User: The target is the UPF0122 protein BM613_09180 from Sulfoacidibacillus, and the design is a 74-residue minibinder.

Target sequence: MNAPWNTLETHLLFDYYGALLTERQQKVLAMRLFDDLSLTEVAQELEITRQAVHDLFHRTVEQLKDYEQKLGLIAADRRRKKILDELIERLRKEFSVTEEILEALRDVMQG

Starting design: DSDFDEEDYVFVKIKLKGKGKNFRVFADKKTLNIEPRFWDGKQVFLLKSVKDIKKYEKEYGVDFKKEVEKKLNQ

Co-folded model of the target and the binder:
């Protein structure tokens, strides 16, 4: 399991909604999540306190959670992918559809 | 309900030479279907097609499924 601030959920939230954040919010999350910088390292980079980094990160994650609660883009995408995966398995099993065709179908449906 | 359960997935981060760029790969533990992302230092790109996945693997010399399998065997 990842540390509380570096969970799979937090990464997904940033992937779907990060473009809606301010540049400063994006920078804080990217440094923590993608570059694995410590609070101290982020604080030094942004020239603010470690507590300010912690508070900004926390508030930003809560904002992202609120977006998902209202918009549900992650949930909808996961549901669609699950259905598509089940359909692809059925086509492969029951109709002997080639992998080439199944890859094309997945690209169209996900693209 | 989202049906998303973190215990059903493995998450792998692949750091690239040079700061600020990486791949992150989400993978279903059962099927090993992968969902790679590329961070270029400014924005996230979701690699959705097999064609794009193969293009990025070739360009950066990485193998997403191999990295996922390594993580699962730890």
């Amino acid at each position: 399991m990842n540390a509380p601030w570096n969970t799979l959920e937090t990464h997904l939230l940033f992937d779907y909604y990060g473009a809606l954040l301010t540049e400063r919010q994006q920078k804080v999350l990217a440094m923590r999540l993608f570059d694995d910088l410590s609070l101290t390292e982020v604080a030094q980079e942004l020239e603010i306190t470690r507590q300010a980094v912690h508070d900004l990160f926390h508030r930003t994650v809560e904002q992202l959670k609120d977006y998902e609660q209202k918009l549900g883009l992650i949930a909808a995408d996961r549901r669609r992918k699950k259905i598509l995966d089940e359909l692809i398995e059925r086509l492969r099993k029951e109709f002997s559809v080639t992998e080439e065709i199944l890859e094309a179908l997945r690209d169209v449906m996900q693209g | 309900d989202s049906d998303f359960d973190e215990e059903d997935y493995v998450f792998v981060k692949i750091k690239l030479k040079g700061k600020g760029k990486n791949f992150r790969v989400f993978a279903d533990k059962k099927t090993l279907n992968i969902e790679p992302r590329f961070w270029d230092g400014k924005q996230v790109f979701l690699l959705k097609s097999v064609k794009d996945i193969k293009k990025y693997e070739k360009e950066y010399g990485v193998d997403f499924k191999k990295e996922v399998e390594k993580k699962l065997n730890q």

How does the design sit?

Model: All structures and binding effects here are computed, not measured. The binder lays four strands across a mostly helical site, meeting the target's hydrophobic Leu8, Leu12 and Phe34 and its charged Asp15, Asp36 and Arg78. A binder helix reaches target Glu103 and Asp107.

User: What does replacing the binder's valine 50 with methionine do?

Model: Predicted binding is unchanged, so the starting design stays. At the start of the helix, either residue rests against target Glu103 and hydrogen-bonds to Asp107 through its own backbone, which needs no particular side chain.

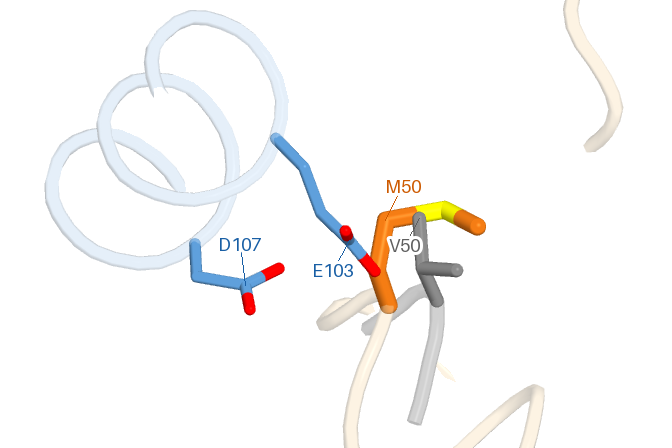
Valine 50 to methionine beside target Glu103 and Asp107, with the old side chain gray, the new one orange and target residues blue. In every panel, a dashed line is a polar contact in that particular model; the text goes by what most predictions agree on, which may be fewer bonds.

User: What about lysine 15 to isoleucine, arginine 24 to valine and arginine 37 to asparagine together?

Model: The predicted effect is strongly negative, and the binder has no reliable placement. Binder Lys15 only grazes the target, but Arg24 and Arg37, on the second and third strands, both form salt bridges with target Asp15. Losing those is a plausible cause, though the replacements are not separated.

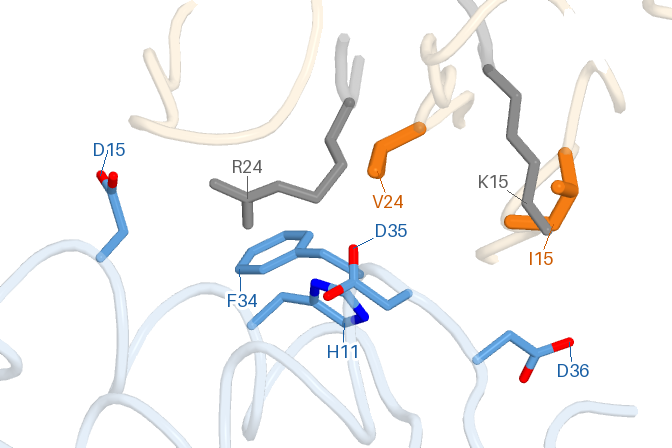
Arginine 24 to valine and lysine 15 to isoleucine, near target His11, Asp15, Phe34 and Asp35.

User: And arginine 24 to valine with lysine 15 and arginine 37 both to histidine?

Model: This candidate is also expected to hurt badly, with its position on the target uncertain. Histidine is shorter than arginine and mostly neutral, so it is probably a poor substitute beside target Asp15.

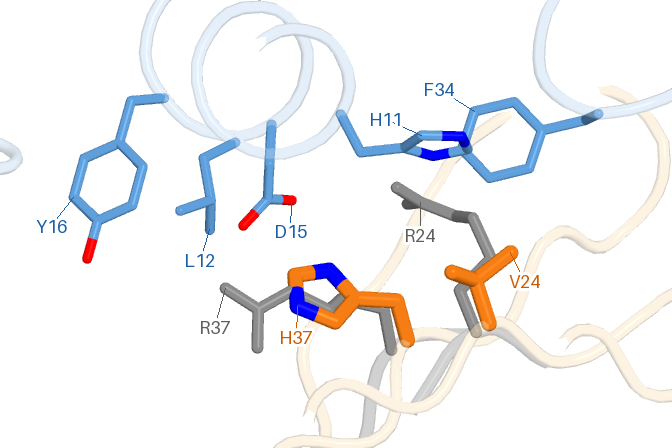
Arginine 24 to valine and arginine 37 to histidine, near target His11, Asp15 and Phe34.

User: How does arginine 37 to glutamate fare alone?

Model: Predicted binding is greatly reduced. The salt bridge with target Asp15 gives way to two negative charges close together, which likely repel. Binder Val44 also loses touch with target Phe14.

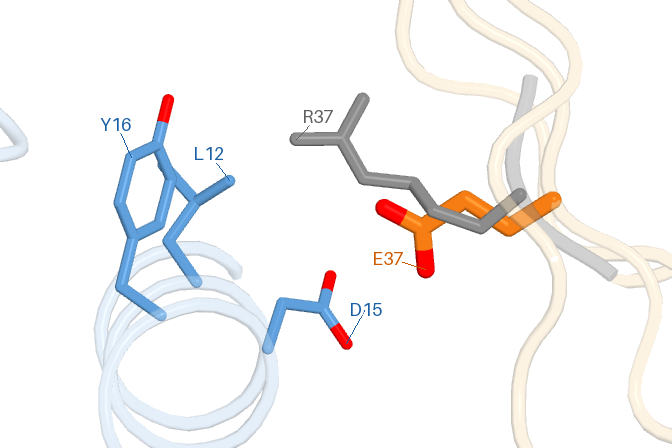
Arginine 37 to glutamate, with target Leu12, Asp15 and Tyr16.

User: What happens with tyrosine 9 to phenylalanine?

Model: It is expected to help, and this becomes the best design so far. On the first strand, the tyrosine lies against target Leu8 and Arg78 and hydrogen-bonds to the latter, while phenylalanine only brushes them. That loss does not explain a gain. Small adjustments nearby might, as binder Phe11 now meets target Leu12 and binder Lys13 meets target Phe34.

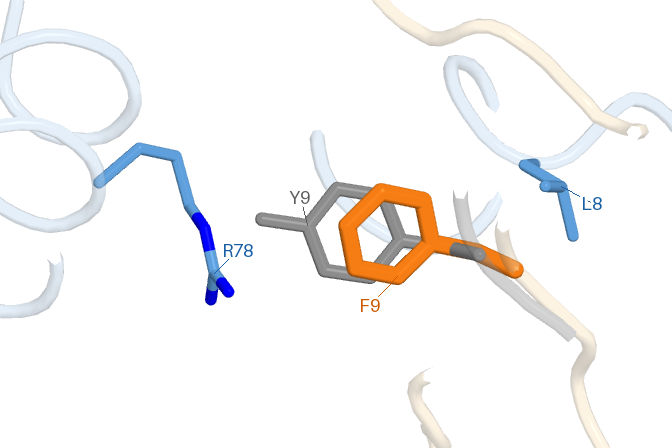
Tyrosine 9 to phenylalanine, beside target Leu8 and Arg78.

User: With that carried forward, what about lysine 13 to tryptophan?

Model: The predicted effect is negative, and large. From the first strand, Lys13 forms a salt bridge with target Asp36 and hydrogen-bonds to the backbone of Leu33 and Phe34. Tryptophan keeps only the packing against Phe34, suggesting that the lysine's charged tip matters.

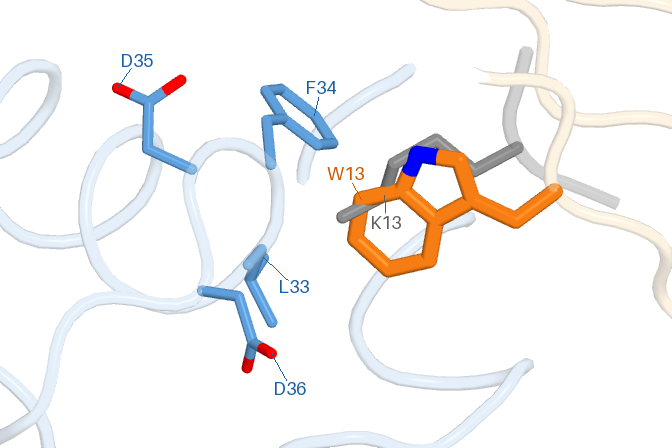
Lysine 13 to tryptophan, with target Leu33, Phe34 and Asp36.

User: Suppose asparagine 22 goes to valine, glutamate 35 to aspartate and lysine 48 to glycine.

Model: Predicted binding is sharply reduced, and the binder shifts. Its third-strand Glu35 pairs with target Arg78 and Lys81, whereas the shorter aspartate reaches only Lys81. Binder positions 22 and 48 make little contact before or after. The lost bridge may contribute, but no single replacement can be blamed.

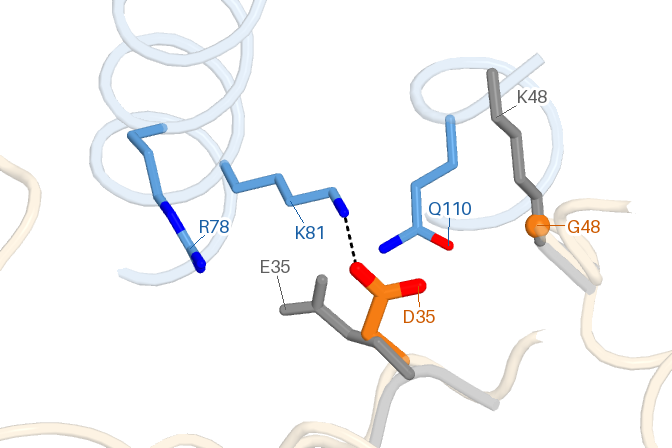
Glutamate 35 to aspartate and lysine 48 to glycine, with target Arg78, Lys81 and Gln110.

User: What does tryptophan 39 to isoleucine do?

Model: It is expected to hurt a great deal, leaving no dependable binding position. The broad ring on the third strand covers target Phe14, Ala30 and Phe34, a hydrophobic patch that isoleucine is probably too small to span.

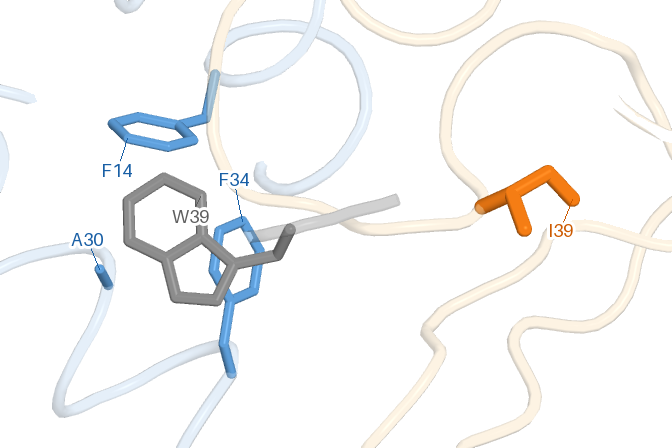
Tryptophan 39 to isoleucine, laid onto the earlier design's pose, with target Phe14, Ala30 and Phe34.

User: How about phenylalanine 11 to methionine, asparagine 22 to leucine and phenylalanine 26 to methionine?

Model: Predicted binding is improved, making this the best design so far. On the second strand, Leu22 settles against target Phe34, which the asparagine only skims, and Met26 meets target Leu8 and Leu12 in place of Leu12 and Arg78. Binder Met11 keeps target Leu8 and His11 but gives up Leu12. Flexible hydrophobic side chains may fit this surface better, though the credit belongs to the set.

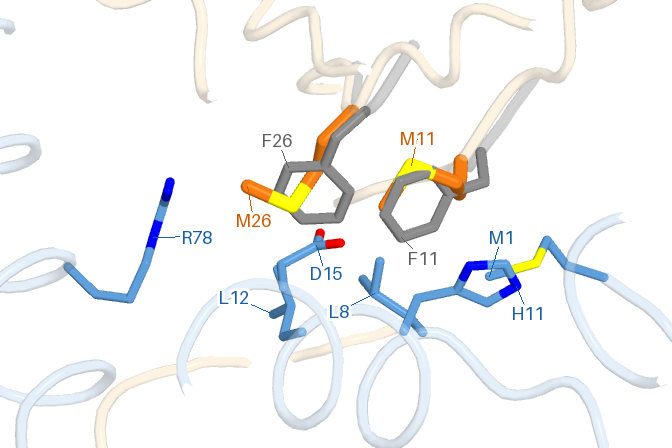
Phenylalanines 11 and 26 to methionine, near target Leu8, His11, Leu12 and Arg78.

User: Building on that, what of phenylalanine 9 to leucine, lysine 13 to methionine and lysine 42 to phenylalanine?

Model: The predicted effect is heavily negative, and the binder's placement becomes uncertain. Its Phe9 and Lys42 make only glancing contact beforehand. Methionine cannot reproduce Lys13's salt bridge with target Asp36, a likely cause given the tryptophan result, although this candidate does not isolate it.

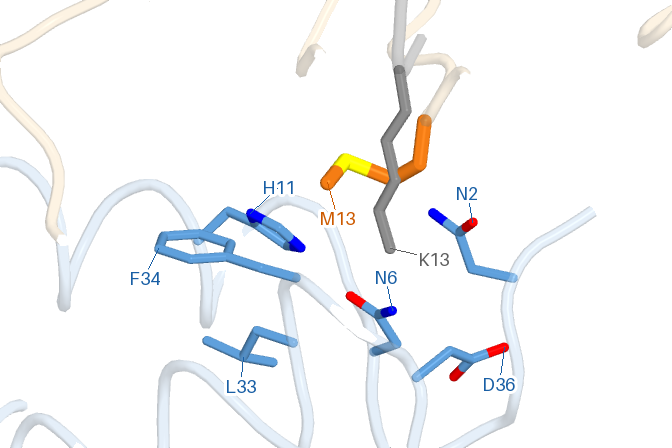
Lysine 13 to methionine, near target Leu33, Phe34 and Asp36.

User: What about arginine 24 to phenylalanine?

Model: It is expected to hurt. The arginine hydrogen-bonds to target His11, pairs with Asp15 and leans on Phe34. The new ring touches His11 and Phe34 but makes neither polar interaction, and packing apparently does not compensate.

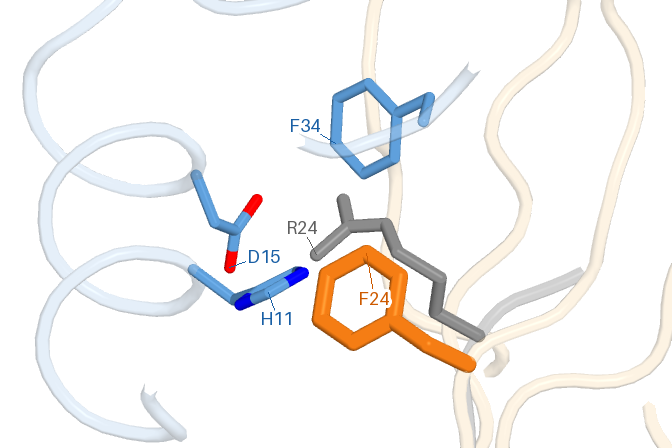
Arginine 24 to phenylalanine, with target His11, Asp15 and Phe34.

User: And glutamate 6 to asparagine?

Model: Predicted binding is reduced. In the binder's opening loop, Glu6 lies along target Leu8 and Glu9 and hydrogen-bonds to Glu9's backbone, despite their matching charges. Asparagine retains only Leu8, perhaps because it is shorter.

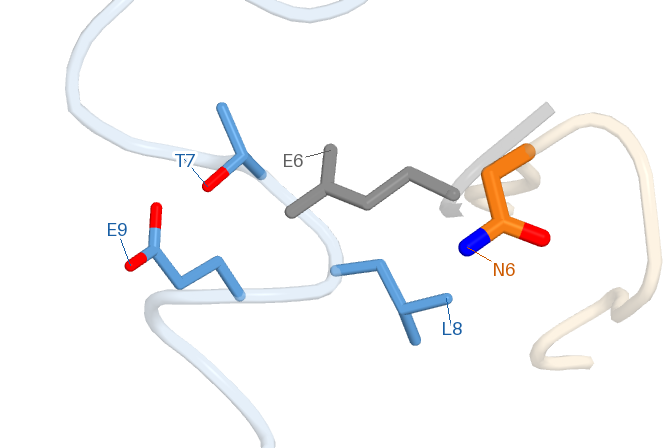
Glutamate 6 to asparagine, beside target Thr7, Leu8 and Glu9.

User: What does arginine 24 to histidine give?

Model: The predicted effect is strongly negative. Histidine touches target His11 and Phe34 and hydrogen-bonds to the backbone of Leu33, while binder Lys13 loses its own bond there. As with phenylalanine, the bridge to target Asp15 is gone, which points to a need for a long, positive side chain.

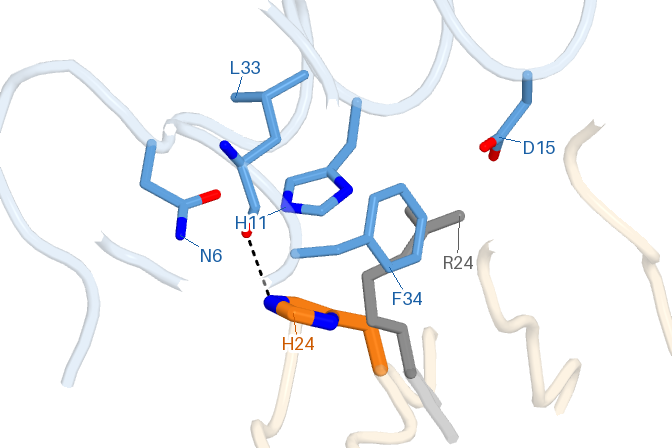
Arginine 24 to histidine, with target His11, Asp15, Leu33 and Phe34.

User: What if phenylalanine 9 goes back to tyrosine?

Model: Predicted binding is essentially unchanged, so phenylalanine stays. Both rings now only graze target Leu8 and Arg78. The earlier advantage of phenylalanine thus seems to depend on the surrounding binder residues.

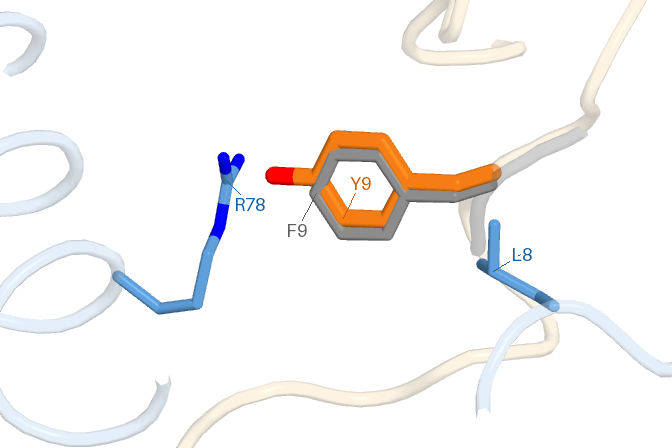
Phenylalanine 9 to tyrosine, beside target Leu8 and Arg78.

User: How does methionine 26 to glutamate fare?

Model: This replacement is expected to hurt. Glutamate gains a salt bridge with target Arg78 but gives up the methionine's packing against Leu8 and Leu12. Covering those leucines appears to be worth more than the added charge pair.

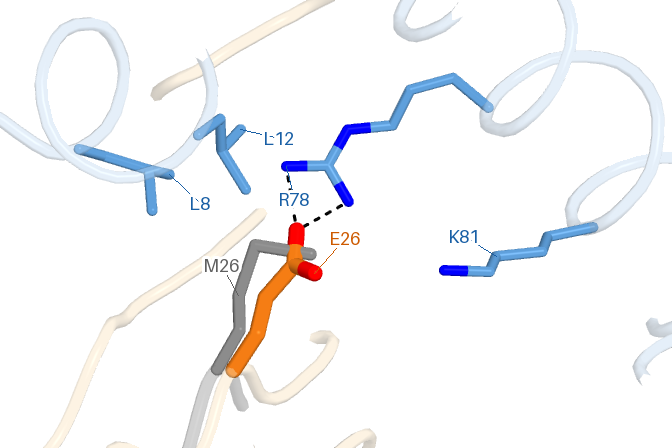
Methionine 26 to glutamate, with target Leu8, Leu12, Arg78 and Lys81.

User: And aspartate 1 to asparagine?

Model: The predicted effect is neutral, and the replacement is not kept. Neither residue at this end of the binder holds a lasting contact with the target, so the charge probably matters little.

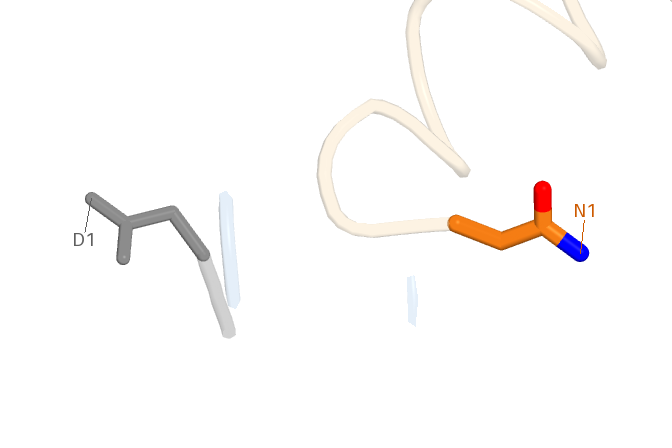
Aspartate 1 to asparagine, with the old binder laid onto the new pose and no target residue close enough to draw.

User: What about serine 49 to alanine?

Model: It is expected neither to help nor to hurt, so serine stays. Both small residues rest against target Asp107 from the loop before the binder's helix, suggesting that the hydroxyl is dispensable.

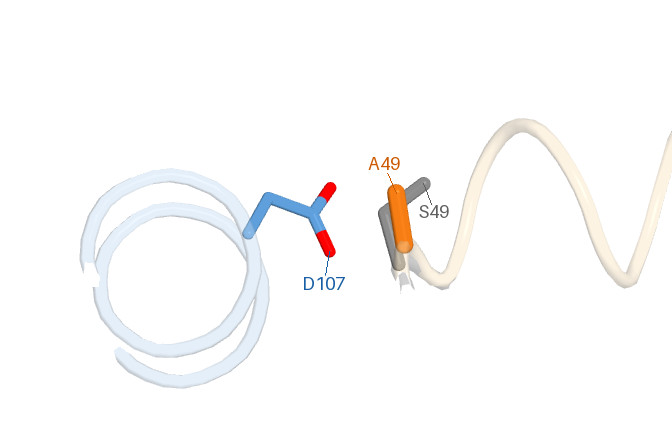
Serine 49 to alanine, beside target Asp107.

User: What happens with glutamate 6 to methionine?

Model: Predicted binding is about the same, and glutamate stays. Methionine loses both the backbone hydrogen bond and the charge clash with target Glu9, yet still lies along Leu8 and Glu9. Set beside the asparagine result, this suggests that reach matters more than charge here.

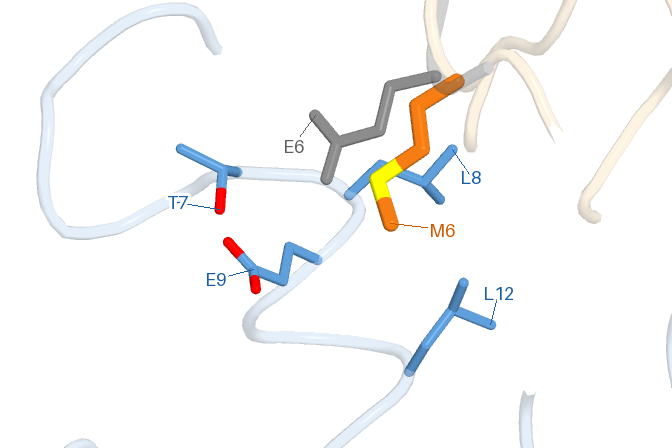
Glutamate 6 to methionine, near target Leu8, Glu9 and Leu12.

User: And leucine 46 to arginine?

Model: The predicted effect is negative. On the fourth strand, the leucine sits against target Tyr16. Arginine hydrogen-bonds to Tyr16 and pairs with target Asp77, but also comes close to the positive Lys81. That repulsion and the lost hydrophobic contact may outweigh the gains.

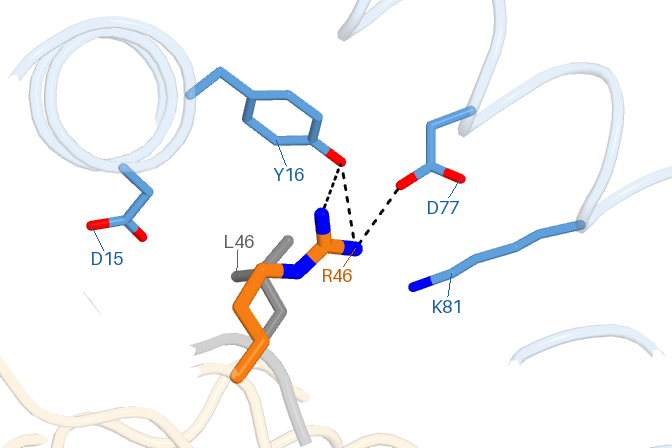
Leucine 46 to arginine, with target Tyr16, Asp77 and Lys81.

User: Which design comes out best overall?

Model: It is the one with tyrosine 9 to phenylalanine, phenylalanine 11 to methionine, asparagine 22 to leucine and phenylalanine 26 to methionine. Its predicted binding is greatly improved over the start, and its interface is modelled with confidence.

Final design: DSDFDEEDFVMVKIKLKGKGKLFRVMADKKTLNIEPRFWDGKQVFLLKSVKDIKKYEKEYGVDFKKEVEKKLNQ

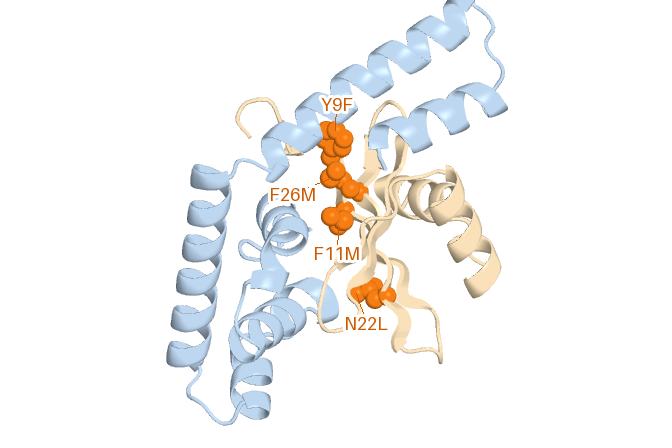
The whole final complex, with the target pale blue, the binder pale orange and side chains that differ from the start as orange spheres.

User: So what does this target want from a binder?

Model: The predictions favor long, positive side chains facing its acidic residues: binder Arg24 and Arg37 at target Asp15, and binder Lys13 at target Asp36 and the neighboring backbone. Binder Glu35 pairs with target Arg78, though its contribution is not isolated.

They also favor hydrophobic cover, with the large ring of binder Trp39 over target Phe14 and Phe34, binder Met26 on target Leu8 and Leu12, and binder Leu46 on target Tyr16. The binder's Met11 and Leu22 are supported only together with Met26. Binder position 6 seems to need length, while positions 1, 49 and 50 tolerate the replacements tried.

The predictions argue against putting an acid beside target Asp15, swapping the binder's Lys13 or Arg24 for a ring, shrinking its Trp39, or trading hydrophobic packing for a new salt bridge.